Designing a Small Helical Binder for an F420-Dependent Oxidoreductase

How does one small protein satisfy a surface that is greasy in one place and strongly basic in another? That is the problem here. The target is a TIGR03667 family PPOX class F420-dependent oxidoreductase from a Chloroflexota bacterium. At the chosen site, one of its helices shows P11, I12 and L16, with polar T15 and N17 among them. Nearby, a loop carries M108, K109 and R110, and strands add R147 and R149. Greasy side chains want to be buried against their own kind, while charged ones want a partner of opposite charge or water.

The binder is a 63-residue bundle of helices. Each mutant below starts from the baseline, meaning the best design so far. Every structure and every verdict on binding here is a computer prediction, and nothing has been measured in the laboratory.

Target sequence: MSSGSSPYSYPIVATLNRKLLDTTTARGKHVAARLKREIVIWLATTNPDGRPLVVPVWFLFEGDTFLIYSVPGQKVRNLERSNLVSLHLNSTPDGGDVVRVEGTAQVMKRQPPAYKVPGYVKKYASQIKGNGWTPESFSADYRIPIRIRATKFHGGD

Starting binder sequence: GELSVSTILDLLRQFFPSDAQFEKAKALLESGNLDEEAISKFSDDERNALWEFLGAYDAAVAQ

Predicted complex (target, then binder):
Amino acid sequence: MSSGSSPYSYPIVATLNRKLLDTTTARGKHVAARLKREIVIWLATTNPDGRPLVVPVWFLFEGDTFLIYSVPGQKVRNLERSNLVSLHLNSTPDGGDVVRVEGTAQVMKRQPPAYKVPGYVKKYASQIKGNGWTPESFSADYRIPIRIRATKFHGGD
Amino acid sequence: GELSVSTILDLLRQFFPSDAQFEKAKALLESGNLDEEAISKFSDDERNALWEFLGAYDAAVAQ
């Protein structure tokens, strides 16, 4: 909050400054740092018959949201039916340092392609080049923008 | 940094140009209640606009 201001003097400001992930704690700083640097998060969606689908995706974490660019396929079709999702980072080999997120997904209608999002390109520059893509050719293939808003962060050992 | 309240509202208006939709989005944000129940009352187009606004807000604050 600004110095000398009550957090309730400007309700819209209070809402926009409130973050679900509390980065004032050591745990929250650690989780935020992992979300900034980690290449892959696992996205769980639900198939029509109720079977879970879990696939790895690239993501940009900003303001309690995850921006994902996808190829067409089952994960996208699943989101048309149900927007409830789970996200999970890799654990340590023994199952520690668990970061699991509940959220709601939206297939975005007007989100620019990935190559026009500087934060996304900066994060994945090495991987895009290493796979033989340009940012533009990656974006042409991974053309479906999905944004997931976190509703709960779960953490543990 | 920080944005003034007037700048925030001007930004919100860009994503919600109709008066009715603007006031609905403003009321949601002022409530502080962005849970799934509150968001479910928004249409798909309104949810898209809200997520786009939040992204734009975060980008503007980061500058």
């Amino acid at each position: 909050m600004s110095s000398g201001s009550s957090p309730y003097s400007y309700p819209i400001v209070a809402t926009l400054n409130r973050k679900l992930l509390d980065t004032t704690t050591a745990r929250g700083k650690h989780v935020a740092a992992r979300l900034k640097r980690e290449i892959v998060i696992w996205l769980a969606t639900t198939n029509p018959d109720g079977r879970p689908l879990v696939v790895p995706v690239w993501f940009l974490f900003e303001g309690d949201t995850f921006l994902i660019y996808s190829v067409p396929g089952q994960k996208v079709r699943n989101l048309e039916r149900s927007n409830l999702v789970s996200l999970h980072l890799n654990s340590t080999p023994d199952g520690g340092d668990v970061v699991r997120v509940e959220g709601t997904a939206q297939v975005m209608k007007r989100q620019p392609p990935a190559y026009k999002v500087p934060g996304y390109v900066k994060k994945y520059a090495s991987q895009i080049k290493g796979n033989g893509w340009t940012p533009e050719s990656f974006s042409a293939d991974y053309r479906i923008p999905i944004r997931i808003r976190a509703t709960k962060f779960h953490g543990g050992d | 940094g920080e944005l003034s309240v007037s700048t925030i509202l001007d930004l919100l208006r860009q994503f919600f140009p109709s008066d009715a939709q603007f006031e609905k989005a403003k009321a949601l944000l002022e409530s502080g209640n962005l849970d799934e129940e509150a968001i479910s009352k928004f249409s798909d187009d309104e949810r898209n606009a809200l997520w786009e606004f939040l992204g734009a807000y975060d980008a503007a604050v980061a500058q």

1. Q: Binder residue E30, on helix 2, lies against the target's P11 and I12, while E52, on helix 4, has no steady contact. What do E30D and E52M do together? A: Predicted binding is about the same, so the baseline stays. D30 keeps P11 and gains a hydrogen bond to the backbone of I12. M52 settles against M108, R110 and Q111, and the binder's W51 picks up Q106. The contacts don't show why these additions bring no predicted gain.

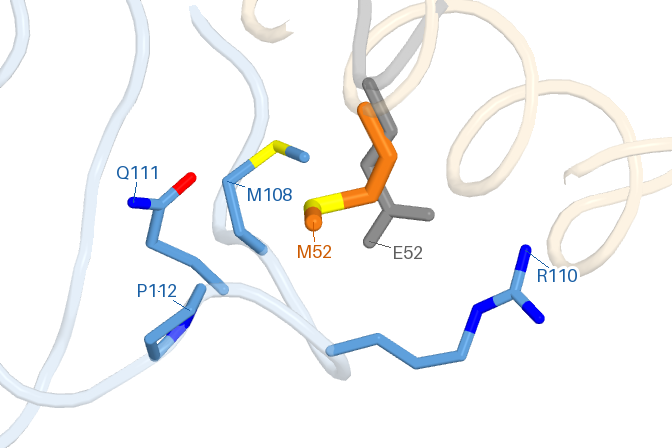
Close-up of E52M, with the old side chain in gray, the new one in orange and the target's M108, R110, Q111 and P112 in blue. Throughout, dashed lines are the polar contacts of just the one model drawn; the description keeps to bonds found in a majority of the models.

2. Q: Helix 4 also carries D45, which like E52 has no steady contact in the baseline. What if D45S and E52G are made together? A: The mutant is predicted to bind worse, and the baseline stays. The prediction gives it no dependable placement, so there are no new contacts to read. Both mutations remove an acid facing a basic surface, which may matter, but the pair can't be separated.

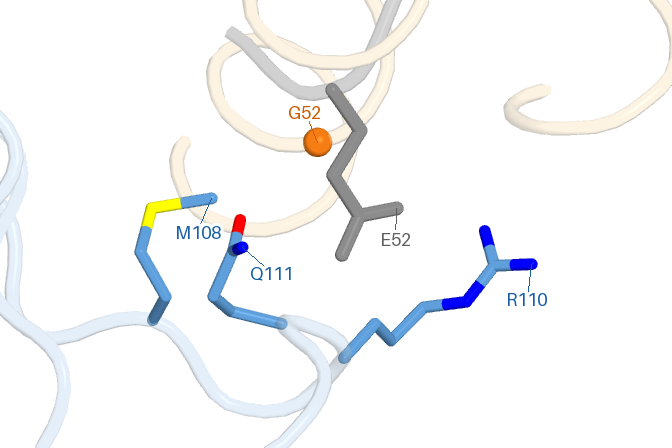
Close-up of E52G near the target's M108, R110 and Q111.

3. Q: L54 on helix 4 rests against the target's R149. What does its equally greasy isomer do, in L54I? A: The mutation is predicted to be advantageous, and I54 joins the baseline. The contacts don't explain it: I54 loses R149 and only grazes L16. Elsewhere E52 gains M108, while I8 lets go of L16 and E30 of I12.

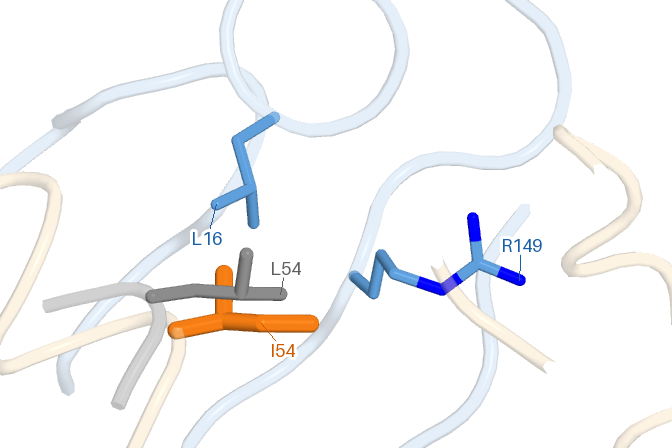
Close-up of L54I with the target's L16 and R149.

4. Q: V5 on helix 1 sits against the target's Y10. Does a larger greasy side chain, V5L, change anything? A: Predicted binding is about the same, and V5 stays in the baseline. L5 keeps the contact with Y10, though the binder's I8 loses I12. Both side chains are greasy, which probably explains why so little changes.

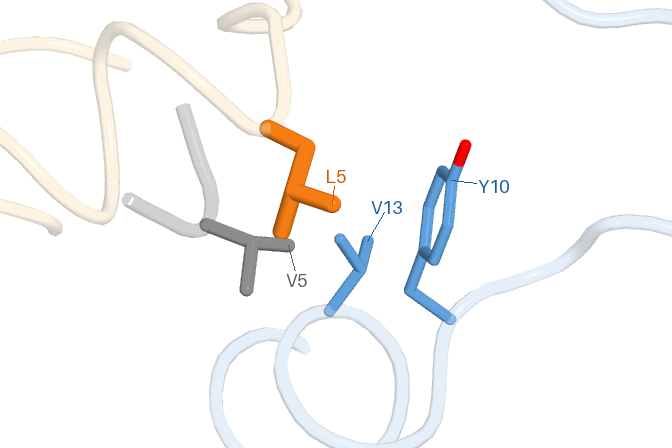
Close-up of V5L with the target's Y10 and V13.

5. Q: Helix 4 has two large aromatics: W51, against M108 and R149, and Y57, which touches L16 and hydrogen-bonds to N17. What if they become W51Y and Y57F? A: The pair is predicted to be tolerated, with no gain, so the baseline is unchanged. Y51 hydrogen-bonds to T104 and touches Q106, M108, R147 and R149. F57 keeps L16 but gives up the N17 hydrogen bond. Elsewhere E36 gains contact and a hydrogen bond with T151, and D44 a hydrogen bond with Q106. An aromatic ring remains at both positions, which may be why the swap is neutral.

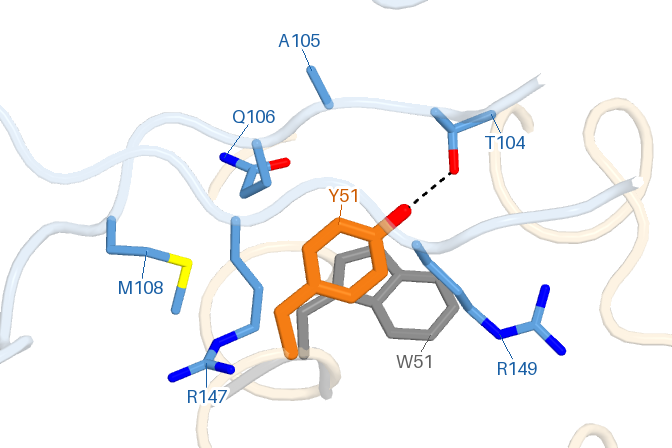
Close-up of W51Y with the target's T104, A105, Q106, M108, R147 and R149.

6. Q: E30 now touches P11 alone, while N48 on helix 4 lies against Q106 and K109, with hydrogen bonds to Q106 and to the backbone of K109. What follows from E30Q plus N48V? A: Predicted binding is weaker, and the baseline holds. No reliable pose emerges for the mutant. Valine's side chain can't make N48's hydrogen bonds, a likely cost, but E30Q changes too and the two effects can't be told apart.

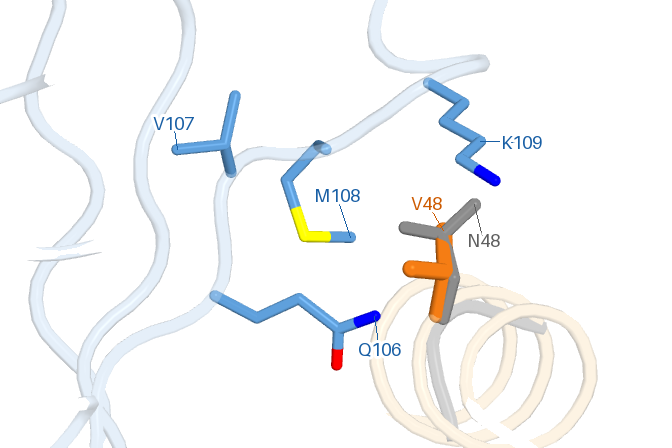
Close-up of N48V, laid onto the earlier design's pose, with the target's Q106, V107, M108 and K109.

7. Q: In the current baseline E52 is busy: it touches M108 and R110, forms a salt bridge with R110, and hydrogen-bonds to the backbone of K109 and R110. Can a small polar residue stand in, as in E52T? A: This mutant is predicted to bind far worse, so E52 stays. Its placement is too uncertain to read. Threonine is shorter and uncharged, so it can't replace the salt bridge, which plausibly accounts for much of the loss.

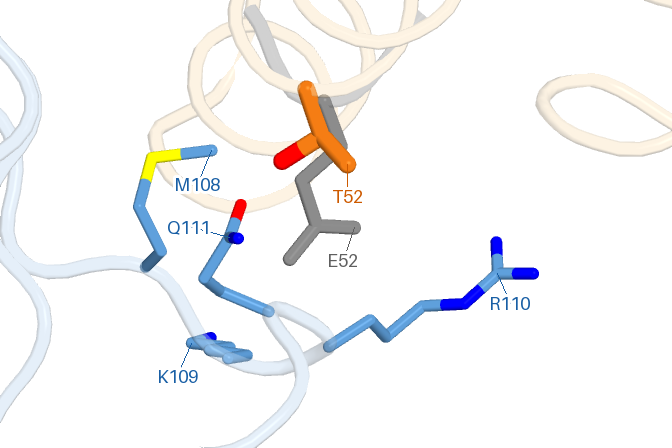
Close-up of E52T, laid onto the earlier design's pose, with the target's M108, K109, R110 and Q111.

8. Q: L29 on helix 2 lies on the target's I12, and its backbone hydrogen-bonds to T15. What does a long, positively charged side chain do here, in L29K? A: The mutation is predicted to be severely damaging, and L29 is kept. The model finds no trustworthy pose. A likely reason is that lysine's charge is poorly suited to a greasy neighbor like I12.

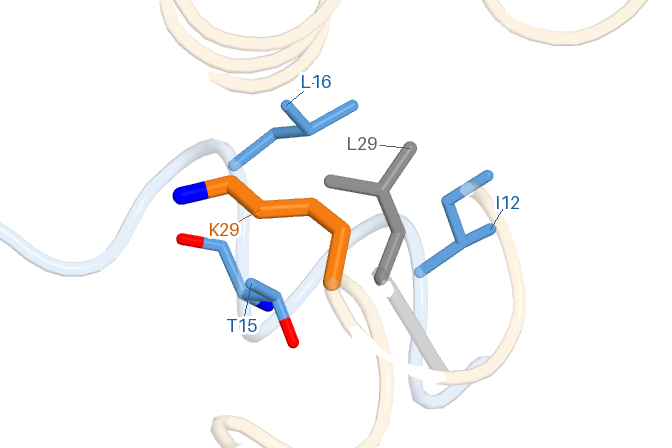
Close-up of L29K, laid onto the earlier design's pose, with the target's I12, T15 and L16.

9. Q: Suppose E52 keeps its length but loses its charge, in E52Q, while Y57 loses its ring, in Y57L? A: Predicted binding is far weaker, and neither mutation is carried forward. Again the mutant has no dependable pose. At stake are E52's salt bridge with R110 and Y57's contacts with L16 and N17. Either loss could be to blame, and this mutant can't say which.

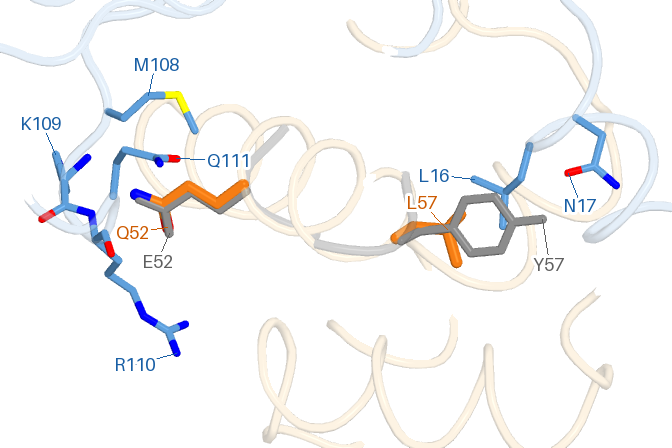
Close-up of E52Q and Y57L, laid onto the earlier design's pose, with the target's L16, N17, M108, K109, R110 and Q111.

10. Q: F15 on helix 1 only just meets the target's R110. What if it becomes a smaller, more polar ring, in F15H? A: The change is predicted to be tolerated, without benefit, so F15 stays. H15 has no steady contact. Elsewhere D44 gains a hydrogen bond to Q106 and a salt bridge with K109, while E52 loses M108. With so little contact at this position to begin with, a neutral result is unsurprising.

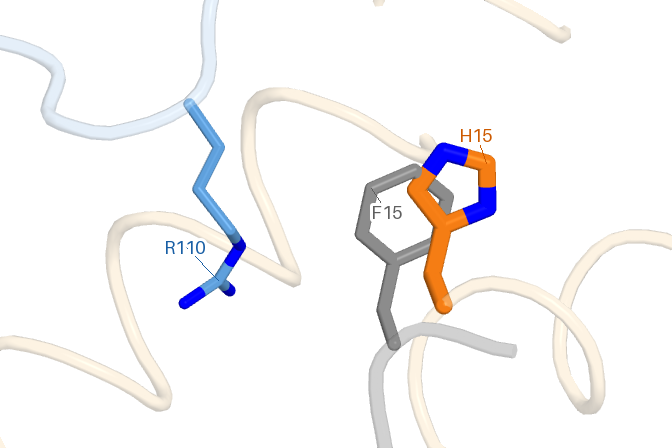
Close-up of F15H with the target's R110.

11. Q: What does E30D do on its own, with E30 resting on P11? A: Predicted binding is essentially unchanged, and the baseline keeps E30. D30 still touches P11 and adds a hydrogen bond to the backbone of I12. The acid is preserved, which may be why the shorter side chain is accepted.

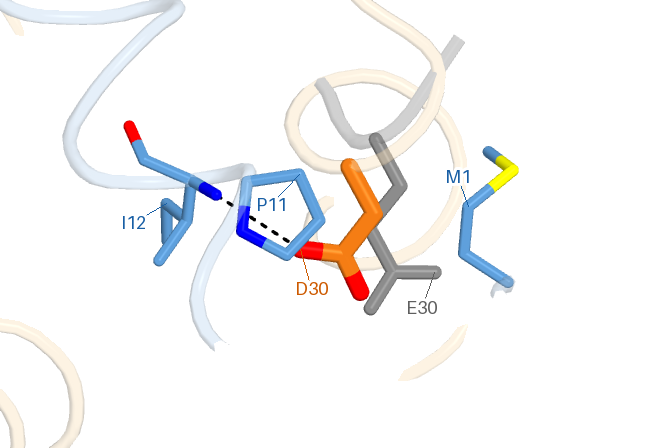
Close-up of E30D with the target's M1, P11 and I12.

12. Q: How does E52P fare, at the position that pairs with R110? A: It is predicted to bind far worse, and E52 remains. No pose can be trusted for this mutant. Proline has neither the charge nor the reach of glutamate, so the salt bridge with R110 has no obvious substitute.

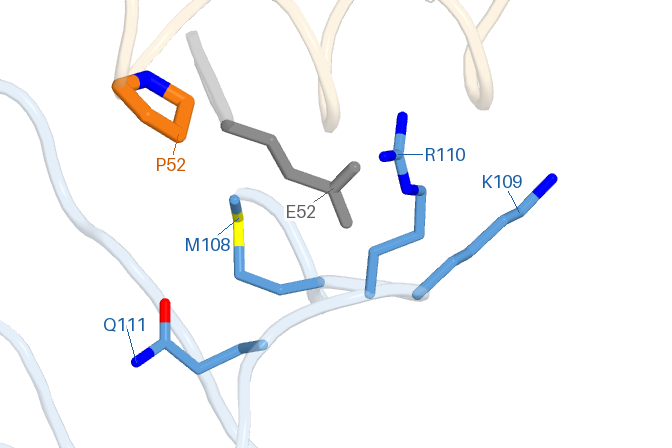
Close-up of E52P, laid onto the earlier design's pose, with the target's M108, K109, R110 and Q111.

13. Q: Y57 touches L16 and hydrogen-bonds to N17. Can a flexible greasy chain replace it, in Y57M? A: The mutation is predicted to be highly damaging, and Y57 stays. The mutant's pose is unreliable. Since F57 is tolerated in the earlier double mutant, the missing aromatic ring is a likelier cause than the missing hydroxyl.

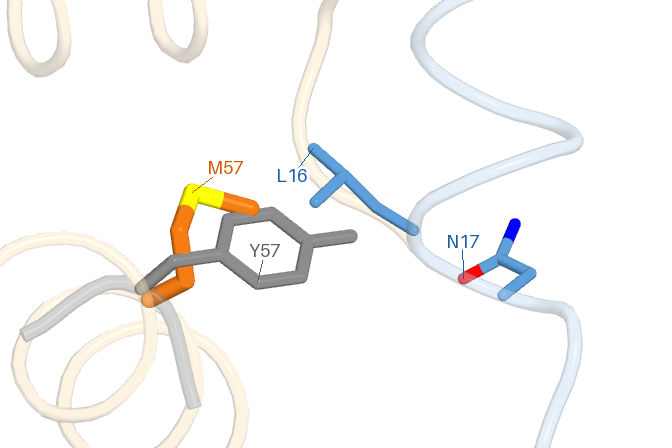
Close-up of Y57M with the target's L16 and N17.

14. Q: What if V5L returns, now alongside W51F? A: Together they are predicted to bind better, and both enter the baseline. L5 stays on Y10. F51 keeps M108 and R149 and adds Q106 and R147. Around them, E30 gains I12, E36 gains L84 and D44 a hydrogen bond to Q106, while I8 loses I12 and G32's backbone loses its hydrogen bond to R18. V5L alone is neutral on this same baseline, so W51F, or the pairing, probably matters more.

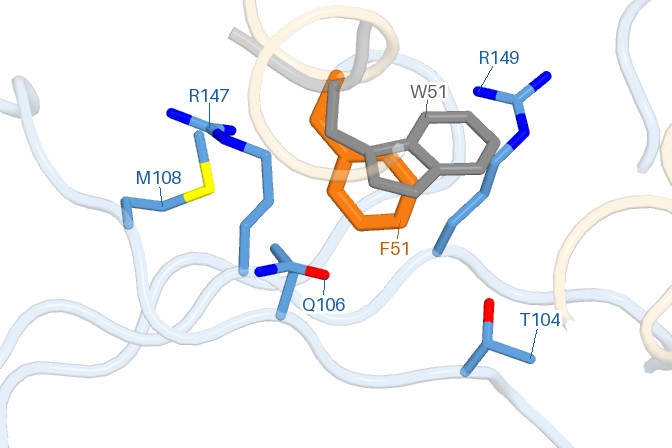
Close-up of W51F with the target's T104, Q106, M108, R147 and R149.

15. Q: G55 on helix 4 has no side chain and no steady contact. What does an acid do there, in G55D? A: Predicted binding is stronger, and D55 joins the baseline. It forms salt bridges with R147 and R149, and this pairing of opposite charges is the natural explanation. G32's backbone hydrogen bond to R18 also returns, and R47 reaches N83 and Q106, while N48 loses M108 and a hydrogen bond to the backbone of V107.

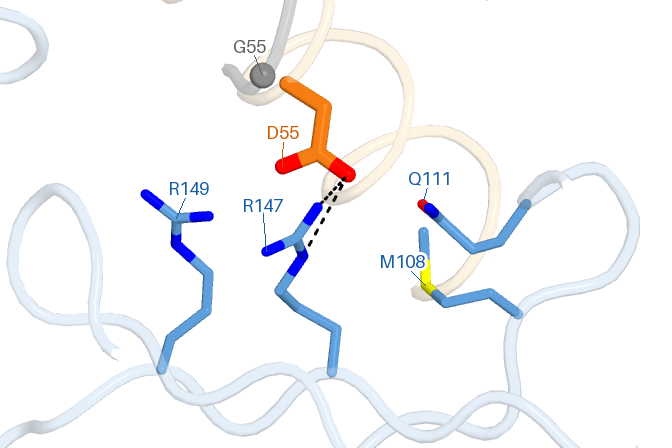
Close-up of G55D with the target's M108, Q111, R147 and R149.

16. Q: Would an acid also suit position 48, where N48 meets Q106 and K109? The mutation is N48D. A: It is predicted to be severely damaging, so N48 stays. Yet D48 still hydrogen-bonds to Q106 and to the backbone of K109, and it touches M108. Losses appear around it: D44's hydrogen bond to Q106, E52's contact with R110 and D55's salt bridge with R149. D58 gains a salt bridge with the target's K19. The contacts don't fully explain so large a drop.

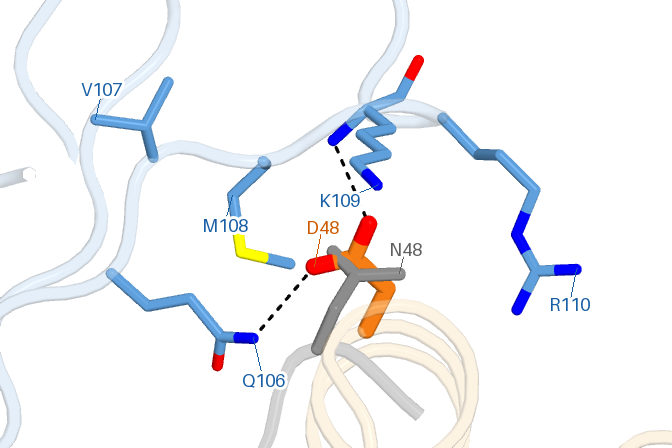
Close-up of N48D with the target's Q106, V107, M108, K109 and R110.

17. Q: In the present baseline E52 touches R110 and hydrogen-bonds to its backbone. What about the shorter, neutral E52N? A: Predicted binding is much weaker, and E52 is retained. N52 merely grazes M108. D44 gains a salt bridge with K109 and N48 regains V107 and M108, but R47 loses N83 and D55 its salt bridge with R149. Asparagine's lack of reach and charge probably contributes.

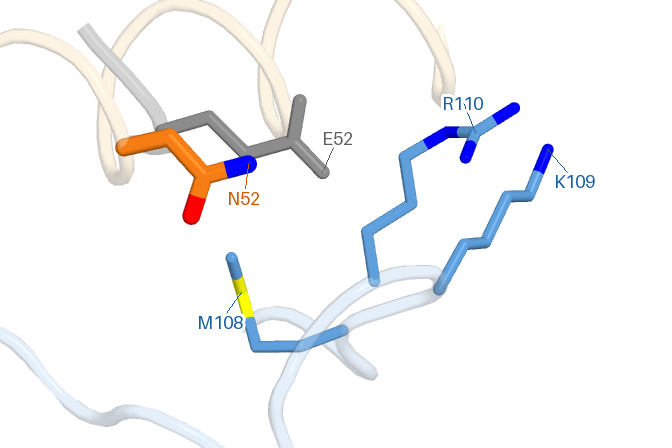
Close-up of E52N with the target's M108, K109 and R110.

18. Q: R47 on helix 4 lies against N83 and Q106 and hydrogen-bonds to Q106. Is a neutral side chain enough, in R47Q? A: The mutant is predicted to bind far worse, and R47 stays. Q47 has only faint contact with N83 and Q106 and no hydrogen bond. N48 and E52 gain contact with M108, but E36 loses its hydrogen bond to T151 and D44 its own to Q106. Glutamine's shorter reach is a plausible cause.

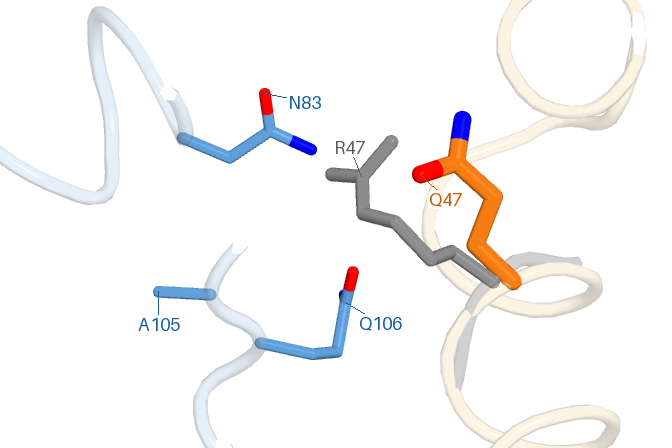
Close-up of R47Q with the target's N83, A105 and Q106.

The overall best is therefore the baseline with V5L, W51F, L54I and G55D, predicted to bind far better than the starting design.

Final binder sequence: GELSLSTILDLLRQFFPSDAQFEKAKALLESGNLDEEAISKFSDDERNALFEFIDAYDAAVAQ

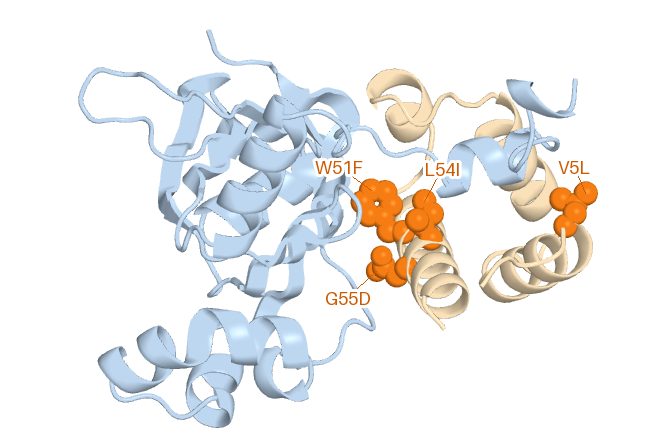
The whole final complex, with the target in pale blue, the binder in pale orange and the side chains that differ from the start as orange spheres.

What does this target want from a binder? Against its helix, the predictions favor greasy side chains. L29 should stay greasy, since lysine is predicted to fail there, and position 5 accepts valine or leucine beside Y10. Position 57 appears to need an aromatic ring: phenylalanine passes in a double mutant, while methionine fails alone and leucine fails alongside E52Q. L34 and F53 also touch this helix but are untested.

Against the basic loop and strands, the predictions favor well-placed acids. D55 pairs with R147 and R149, and E52 serves R110. Threonine, proline and asparagine all fail at 52, although methionine is tolerated there, with E30D, in the starting design. Position 51 suits an aromatic, with phenylalanine part of a predicted gain. At position 30 aspartate does as well as glutamate, while the effect of glutamine is unresolved.

More acid isn't always better, however. N48 is best left as asparagine, since aspartate is predicted to be harmful, and R47 should keep its long, charged side chain beside N83 and Q106. The things to avoid are a charge set against I12, a short or neutral replacement for E52 in the improved design, and the loss of the ring at 57.